Side-chain swaps in a minibinder against a DUF1573 domain protein

The target, a DUF1573 domain-containing protein from Bacteroidota: MKKVIFIFAIIVSIAACKNEDKKTTSGSTTELTAEEKERSKTDSSNFTSIQWLDSTFLDLGKVKKGETVEVSFRFKNTGNKQLVIADVSAGCGCTIPEKPQQPFAPGEEGVIKAKFESKNQNVGPHQKPVYVTANTNTPNPILLNFKVEITE

The starting binder, 65 residues long: SDDFFASDDPENFDQDQDNYFQRHGGKFSEEEQEELQERMQRKMQRWYRRKHPKKYRALMRYFAQ

Here is the predicted structure of the unmutated complex.
């Protein structure tokens, strides 16, 4: 518990202190400020970072055939841009994803939810993917997986 | 030698992964699971960029909003 708090406290405090509001006189030939140049660079990338708070792979345990269960992948926007979940999909009708509708600010947490319907799946072990597309530096689509053992 | 890469359709990727998992008794070590996740990720990534380059660029433009 103590290890996680220490790492993130140091990095944030230095970069945020320099950009106070500054009024500039409008003119026809305005040089770019350091803030505008920095914003232009960040706007050109538009990517942020995502951290999966539990895992990208979840074990749902045993599920009786015919039951529907919910799987939840918790995440945090760990970058400096808004995180947008553009798509959440699966290749199988047995997995029904729910896409978060709103962007997530830096430091904000969210969840990718999906429902797994076991009625048309054979008894035994299964592993199913969920694909997420978002404005992250990680490769897209992002692969999430869950496993489940379907019982009689 | 990687039979679950036989298909180019994401719908089949799901079934191929599930079949592969079942053939291995429904159990992977953490290392095997991570390796599978990376291989599936790269397969989906190659497919998405190759099959839908205009959708990928439109998605990146959407993120810019």

The site is a surface of target strands and neighbouring loops. Binder helix 1 lies along the target strand from Pro125 to Tyr131, helix 2 covers Pro139 to Asn145 and reaches Phe57, and helix 3 meets a largely nonpolar patch around Phe47, Val84, Ala86 and Thr133.

All structures here are predicted, and the binding outcomes are computed from them rather than measured. Each candidate is built on the best design so far, called the template, and compared with it.

1. For D18F, Q33W and L59Y, the predicted verdict is much weaker binding. In the template, binder Asp18 forms a salt bridge with target Lys128 and hydrogen bonds to His126 and the Gln127 backbone, none of which a phenylalanine side chain can supply. Binder Gln33 and Leu59 also give way to bulky rings. The candidate cannot be placed reliably, so the loss of the aspartate is only a plausible cause.

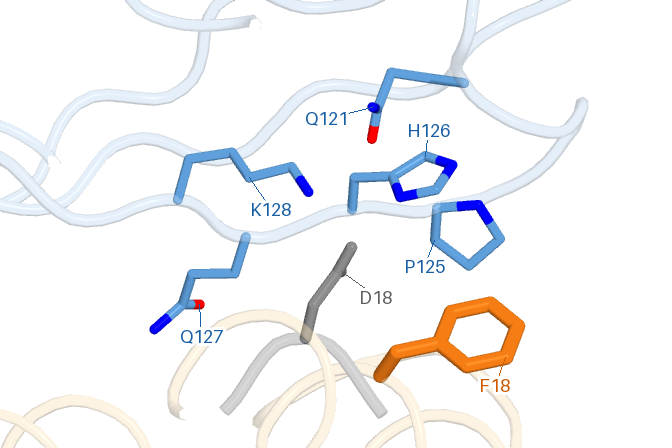
D18F, overlaid on the template's pose near target His126, Gln127 and Lys128, with the old side chain gray, the new one orange and target residues blue. Dashes in these pictures mark polar contacts in a single prediction; some don't hold up in repeat predictions, and the text doesn't count them.

2. In silico, affinity declines with D14G, Q17M and Q33F. The original binder residues all make hydrogen bonds: Asp14 to target Tyr131 and the Gly91 and Cys92 backbone, Gln17 to Gln127 and Asn145, and Gln33 to Gln127. Removing their polar groups probably costs those bonds, though the model is too uncertain to show the new contacts.

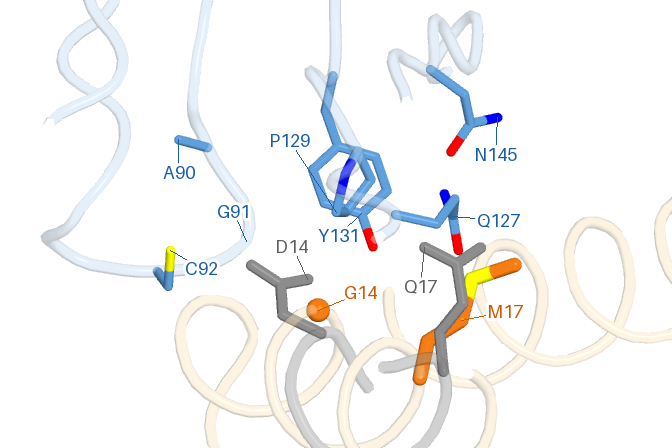
D14G and Q17M beside target Gly91, Cys92, Gln127, Tyr131 and Asn145.

3. D14N, F63I and A64V register a rise in predicted affinity. Binder Asn14 gives up the aspartate's bonds to the target backbone, keeps its hydrogen bond to Tyr131 and now also rests against that ring. Ile63 trades the target patch around Val84 and Thr133 for Phe47 and Asn137, while Val64 makes no lasting contact. This comparison cannot apportion the credit, and all three swaps enter the template.

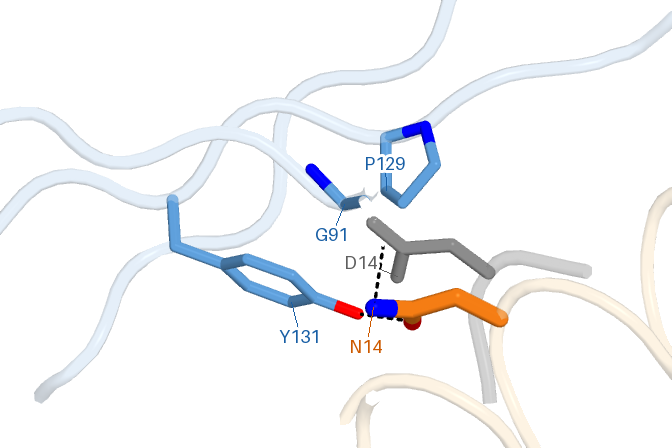
D14N with target Gly91, Pro129 and Tyr131, the old binder overlaid on the new pose.

4. F21L, E38W and Q41F yield a binder expected to grip far less firmly. Binder Phe21 normally spreads across target Pro125, His126, Gln127 and Lys147, and the smaller leucine may cover them poorly. Gln41 hydrogen bonds to the target backbone at Pro141 and Leu143, which a phenyl ring cannot do. Glu38 has no regular partner. No dependable pose emerges to separate these effects.

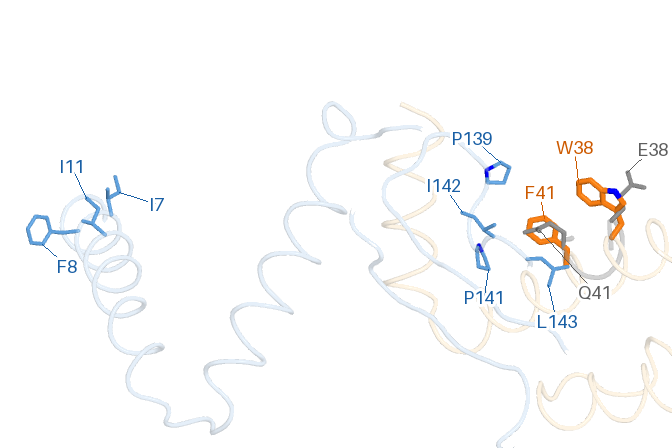
Q41F and E38W with target residues including Phe8, Pro141 and Leu143.

5. The Q22I, R42H and Y62F candidate is predicted to bind less tightly than the template. Binder Gln22 lies against target Pro125 and hydrogen bonds to His126, whereas isoleucine only grazes them. The binder shifts, and its ring at position 62 moves from target Phe47 to Asn135. Position 42 stays out of contact. The lost hydrogen bond is a reasonable suspect, but so is the shift.

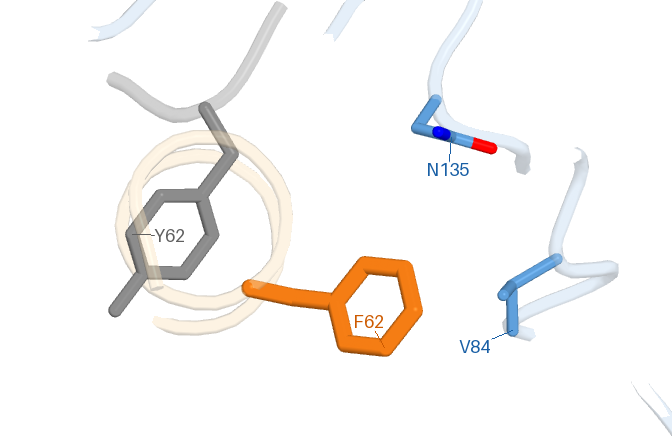
Y62F with target Val84 and Asn135, the old binder overlaid on the new pose.

6. Predicted affinity for N14E, E31D and Q41I drops sharply. Glutamate puts extra length and a negative charge where binder Asn14 fits against target Gly91, Pro129 and Tyr131. Isoleucine lacks the amide with which Gln41 bonds to the target backbone, and Glu31 has no steady contact to lose. Either interface swap could be responsible, as the candidate's placement is unresolved.

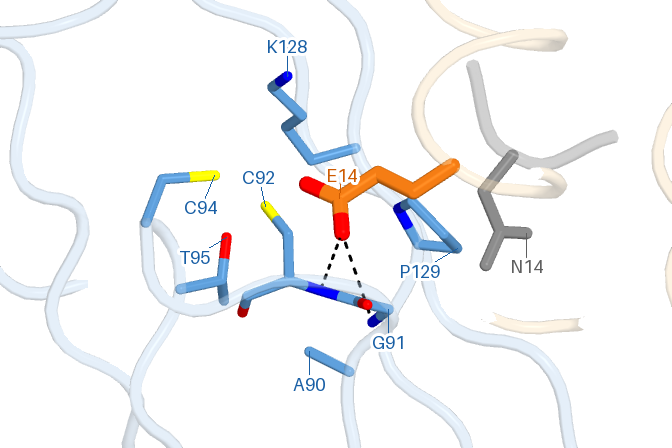
N14E near target Gly91, Cys92, Lys128 and Pro129.

7. With L36N, E38M and M44Y, the computed verdict is that binding holds about steady. Binder Tyr44 sits against target Tyr131 and Pro141 as methionine does, suggesting room for a ring. Position 36 still only brushes target Gln127, and position 38 remains free. Elsewhere, gains and losses may cancel: binder Gln45 gains a bond to the target backbone, for example, while Gln41 loses one. The swaps are not kept.

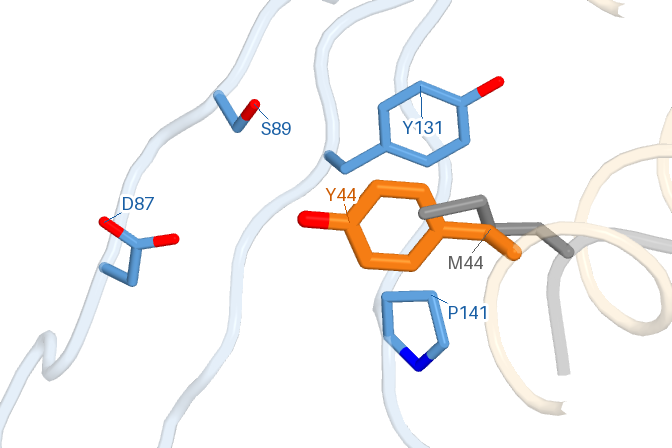
M44Y with target Asp87, Ser89, Tyr131 and Pro141.

8. In silico, D18N, E31Q and Q37F bring a steep decline in affinity. Asparagine keeps the shape of binder Asp18 but lacks the charge needed for its salt bridge to target Lys128. Phenylalanine adds bulk where Gln37 meets target Leu143, while position 31 is outside the interface. Without a trustworthy pose, both lost charge and crowding remain possible explanations.

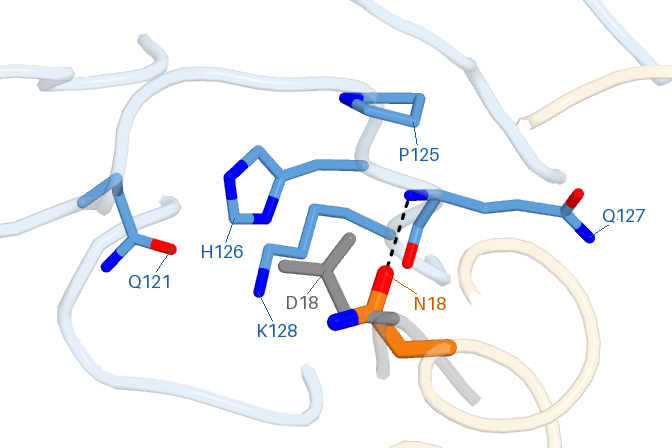
D18N beside target His126, Gln127 and Lys128.

9. N14D, M40L and M44L register a large fall in predicted affinity. Binder position 14 regains its charge, and branched leucines replace two flexible methionines. In the template, Met44 rests on target Tyr131 and Pro141, and Met40 only skims the surface nearby. Leucine may lack the reach that methionine and tyrosine share at position 44, but the modelled complex is too uncertain to confirm this.

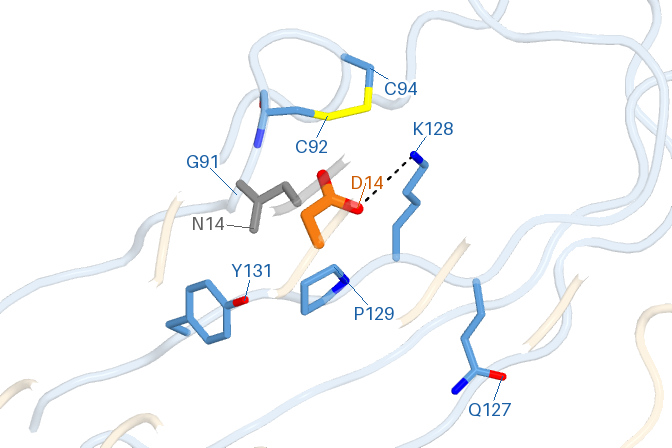
N14D among target Gly91, Cys92, Pro129 and Tyr131.

10. N14D alone yields a binder predicted to hold the target less firmly. Binder Asp14 recovers its hydrogen bonds to the target backbone at Gly91 and Cys92 but no longer packs against Tyr131. Extra hydrogen bonds evidently need not help, perhaps because a charged group is costly to remove from water. This isolates a preference for asparagine over aspartate, and implies that the methionine swaps add to the larger loss in candidate 9.

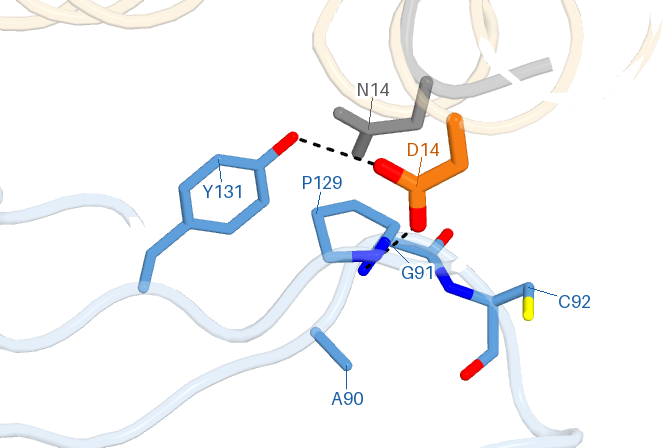
N14D with target Gly91, Cys92 and Tyr131, the old binder overlaid on the new pose.

11. The E30A, Q33G and L36A candidate is expected to bind much less tightly. Of these binder residues, only Gln33 is well engaged, lying against target Phe57 and hydrogen bonding to Gln127. Glycine removes that side chain and tends to destabilize helices. Either effect could matter, although no reliable arrangement of the complex is available to check.

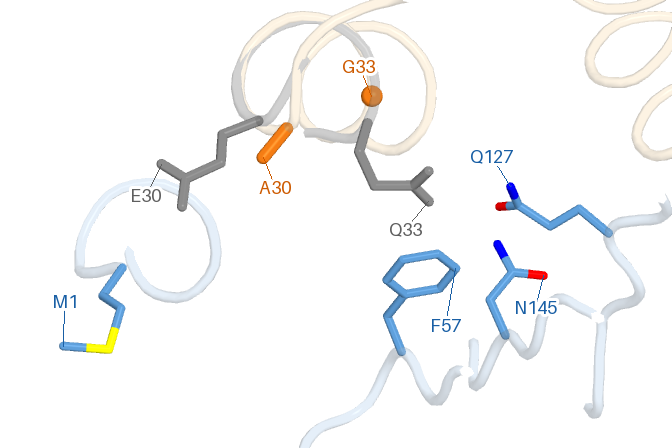
Q33G and E30A, overlaid on the template's pose, with target Phe57, Gln127 and Asn145.

12. Predicted affinity for E30D, E38Q and L59F stays about the same. Binder positions 30 and 38 remain clear of the target. Phe59 keeps the leucine's contact with target Asn140 and adds Phe47, while the pose shifts and binder Tyr62 meets target Asn137. The added contacts bring no clear benefit, and the template is unchanged.

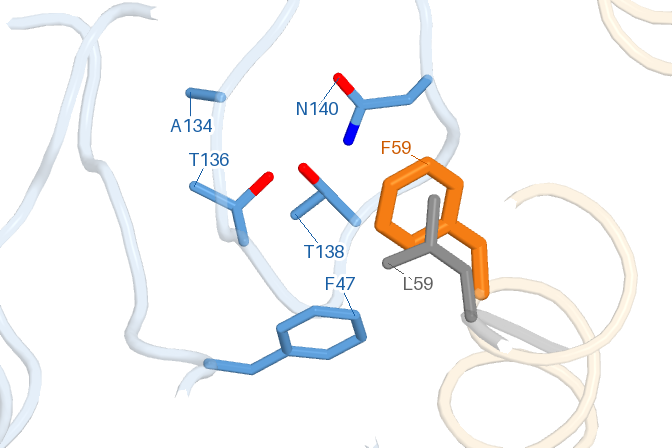
L59F with target Phe47 and Asn140, the old binder overlaid on the new pose.

13. For F21A, Q33V and E38S, the modelled verdict is far poorer binding. Alanine strips away the binder ring that covers target Pro125 to Gln127 and Lys147. Valine cannot reproduce the hydrogen bond from Gln33 to target Gln127, and it suits helices poorly. These seem likelier causes than the swap at the unengaged position 38, though the candidate finds no convincing pose.

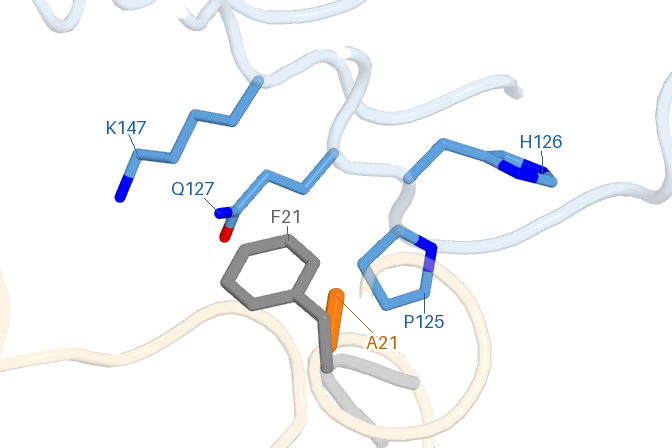
F21A with target Pro125, His126, Gln127 and Lys147.

14. In silico, affinity improves with P10D, L59D and I63F. The restored binder Phe63 spans target Phe47, Val84, Ala86 and Thr133 to Asn135, a broad patch that plausibly suits a flat ring, and its backbone bonds to Asn46. Asp59 meets target Thr133 despite the like charge of nearby Asp87, and Asp10 makes no stable contact.

The pose also shifts: binder Phe13 settles onto target Pro129, Tyr131 and Leu143, while Asn14 lets go of Tyr131. No single swap can claim the gain, and all three join the template.

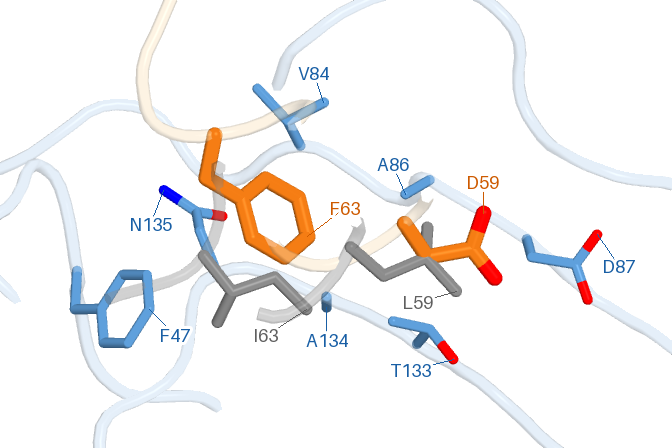
I63F and L59D with target Phe47, Val84, Ala86, Asp87 and Thr133, the old binder overlaid on the new pose.

15. F13Y registers a steep drop in predicted affinity. Binder Phe13 nestles against target Pro129, Tyr131 and Leu143, but tyrosine keeps only a glancing contact with Tyr131. Binder Gln17 also loses its hold on target Gln127, and new hydrogen bonds from Asn14 do not compensate. Since the only chemical difference is a hydroxyl, this nonpolar spot probably has no room or partner for one.

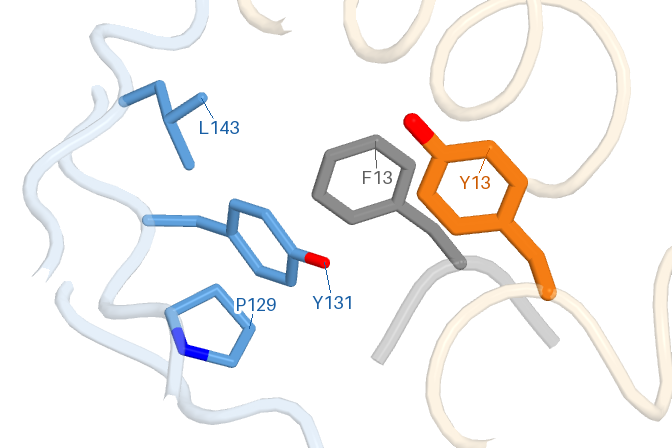
F13Y with target Pro129, Tyr131 and Leu143.

16. V64A yields a binder predicted to grip more firmly. Binder Val64 has no persistent contact, whereas alanine lightly touches target Asp43 and Asn46. Elsewhere, binder Lys55 comes to rest on target Asp87, and Gln33 loses its bond to target Gln127. These small changes do not clearly explain the gain, though alanine's greater preference for helices may contribute. The swap is kept.

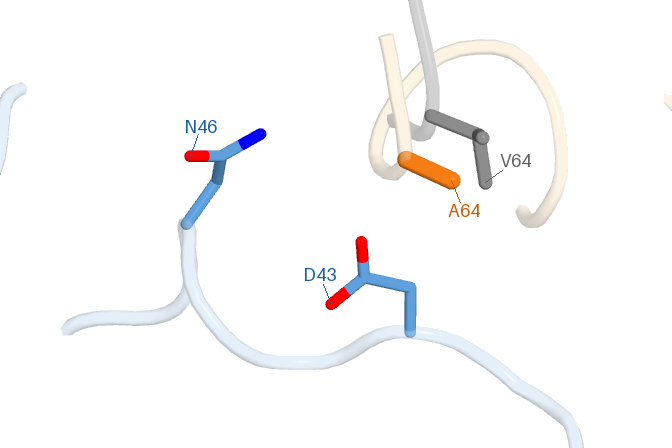
V64A beside target Asp43 and Asn46.

Candidate 16 is the best design overall, with predicted binding far stronger than at the start. Positions 63 and 64 are back to their original residues, so its net swaps are P10D, D14N and L59D.

The final sequence: SDDFFASDDDENFNQDQDNYFQRHGGKFSEEEQEELQERMQRKMQRWYRRKHPKKYRADMRYFAQ

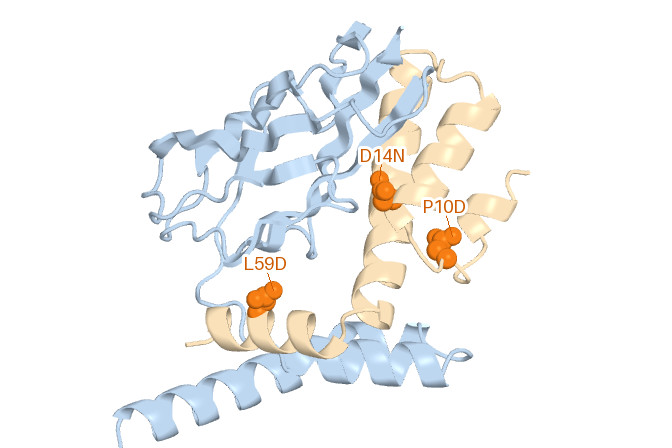
The final complex, with the target pale blue, the binder pale orange and side chains that differ from the start as orange spheres.

What does this target want from a binder? The predictions favor aromatic rings on its nonpolar patches, with polar side chains bonding to the strands between them. On binder helix 1, single swaps support phenylalanine over tyrosine at position 13 and asparagine over aspartate at 14. Evidence from combined swaps also favors an acid at 18 facing target Lys128, a ring at 21, and glutamines at 17 and 22.

On helix 2, the favored design has glutamines at 33, 37, 41 and 45, the last three bonding to the target backbone. Methionine at 44 covers target Tyr131 and Pro141, and tyrosine appears tolerated there. On helix 3, the predictions favor phenylalanine at 63, though it is never tested alone, and alanine over valine at 64. Position 59 appears more permissive.

The predictions argue against a hydroxyl on the ring at 13 or a negative charge at 14. With less certainty about the individual swaps, they also discourage neutralizing Asp18, shrinking Phe21, or replacing the interface glutamines with hydrophobic residues or glycine.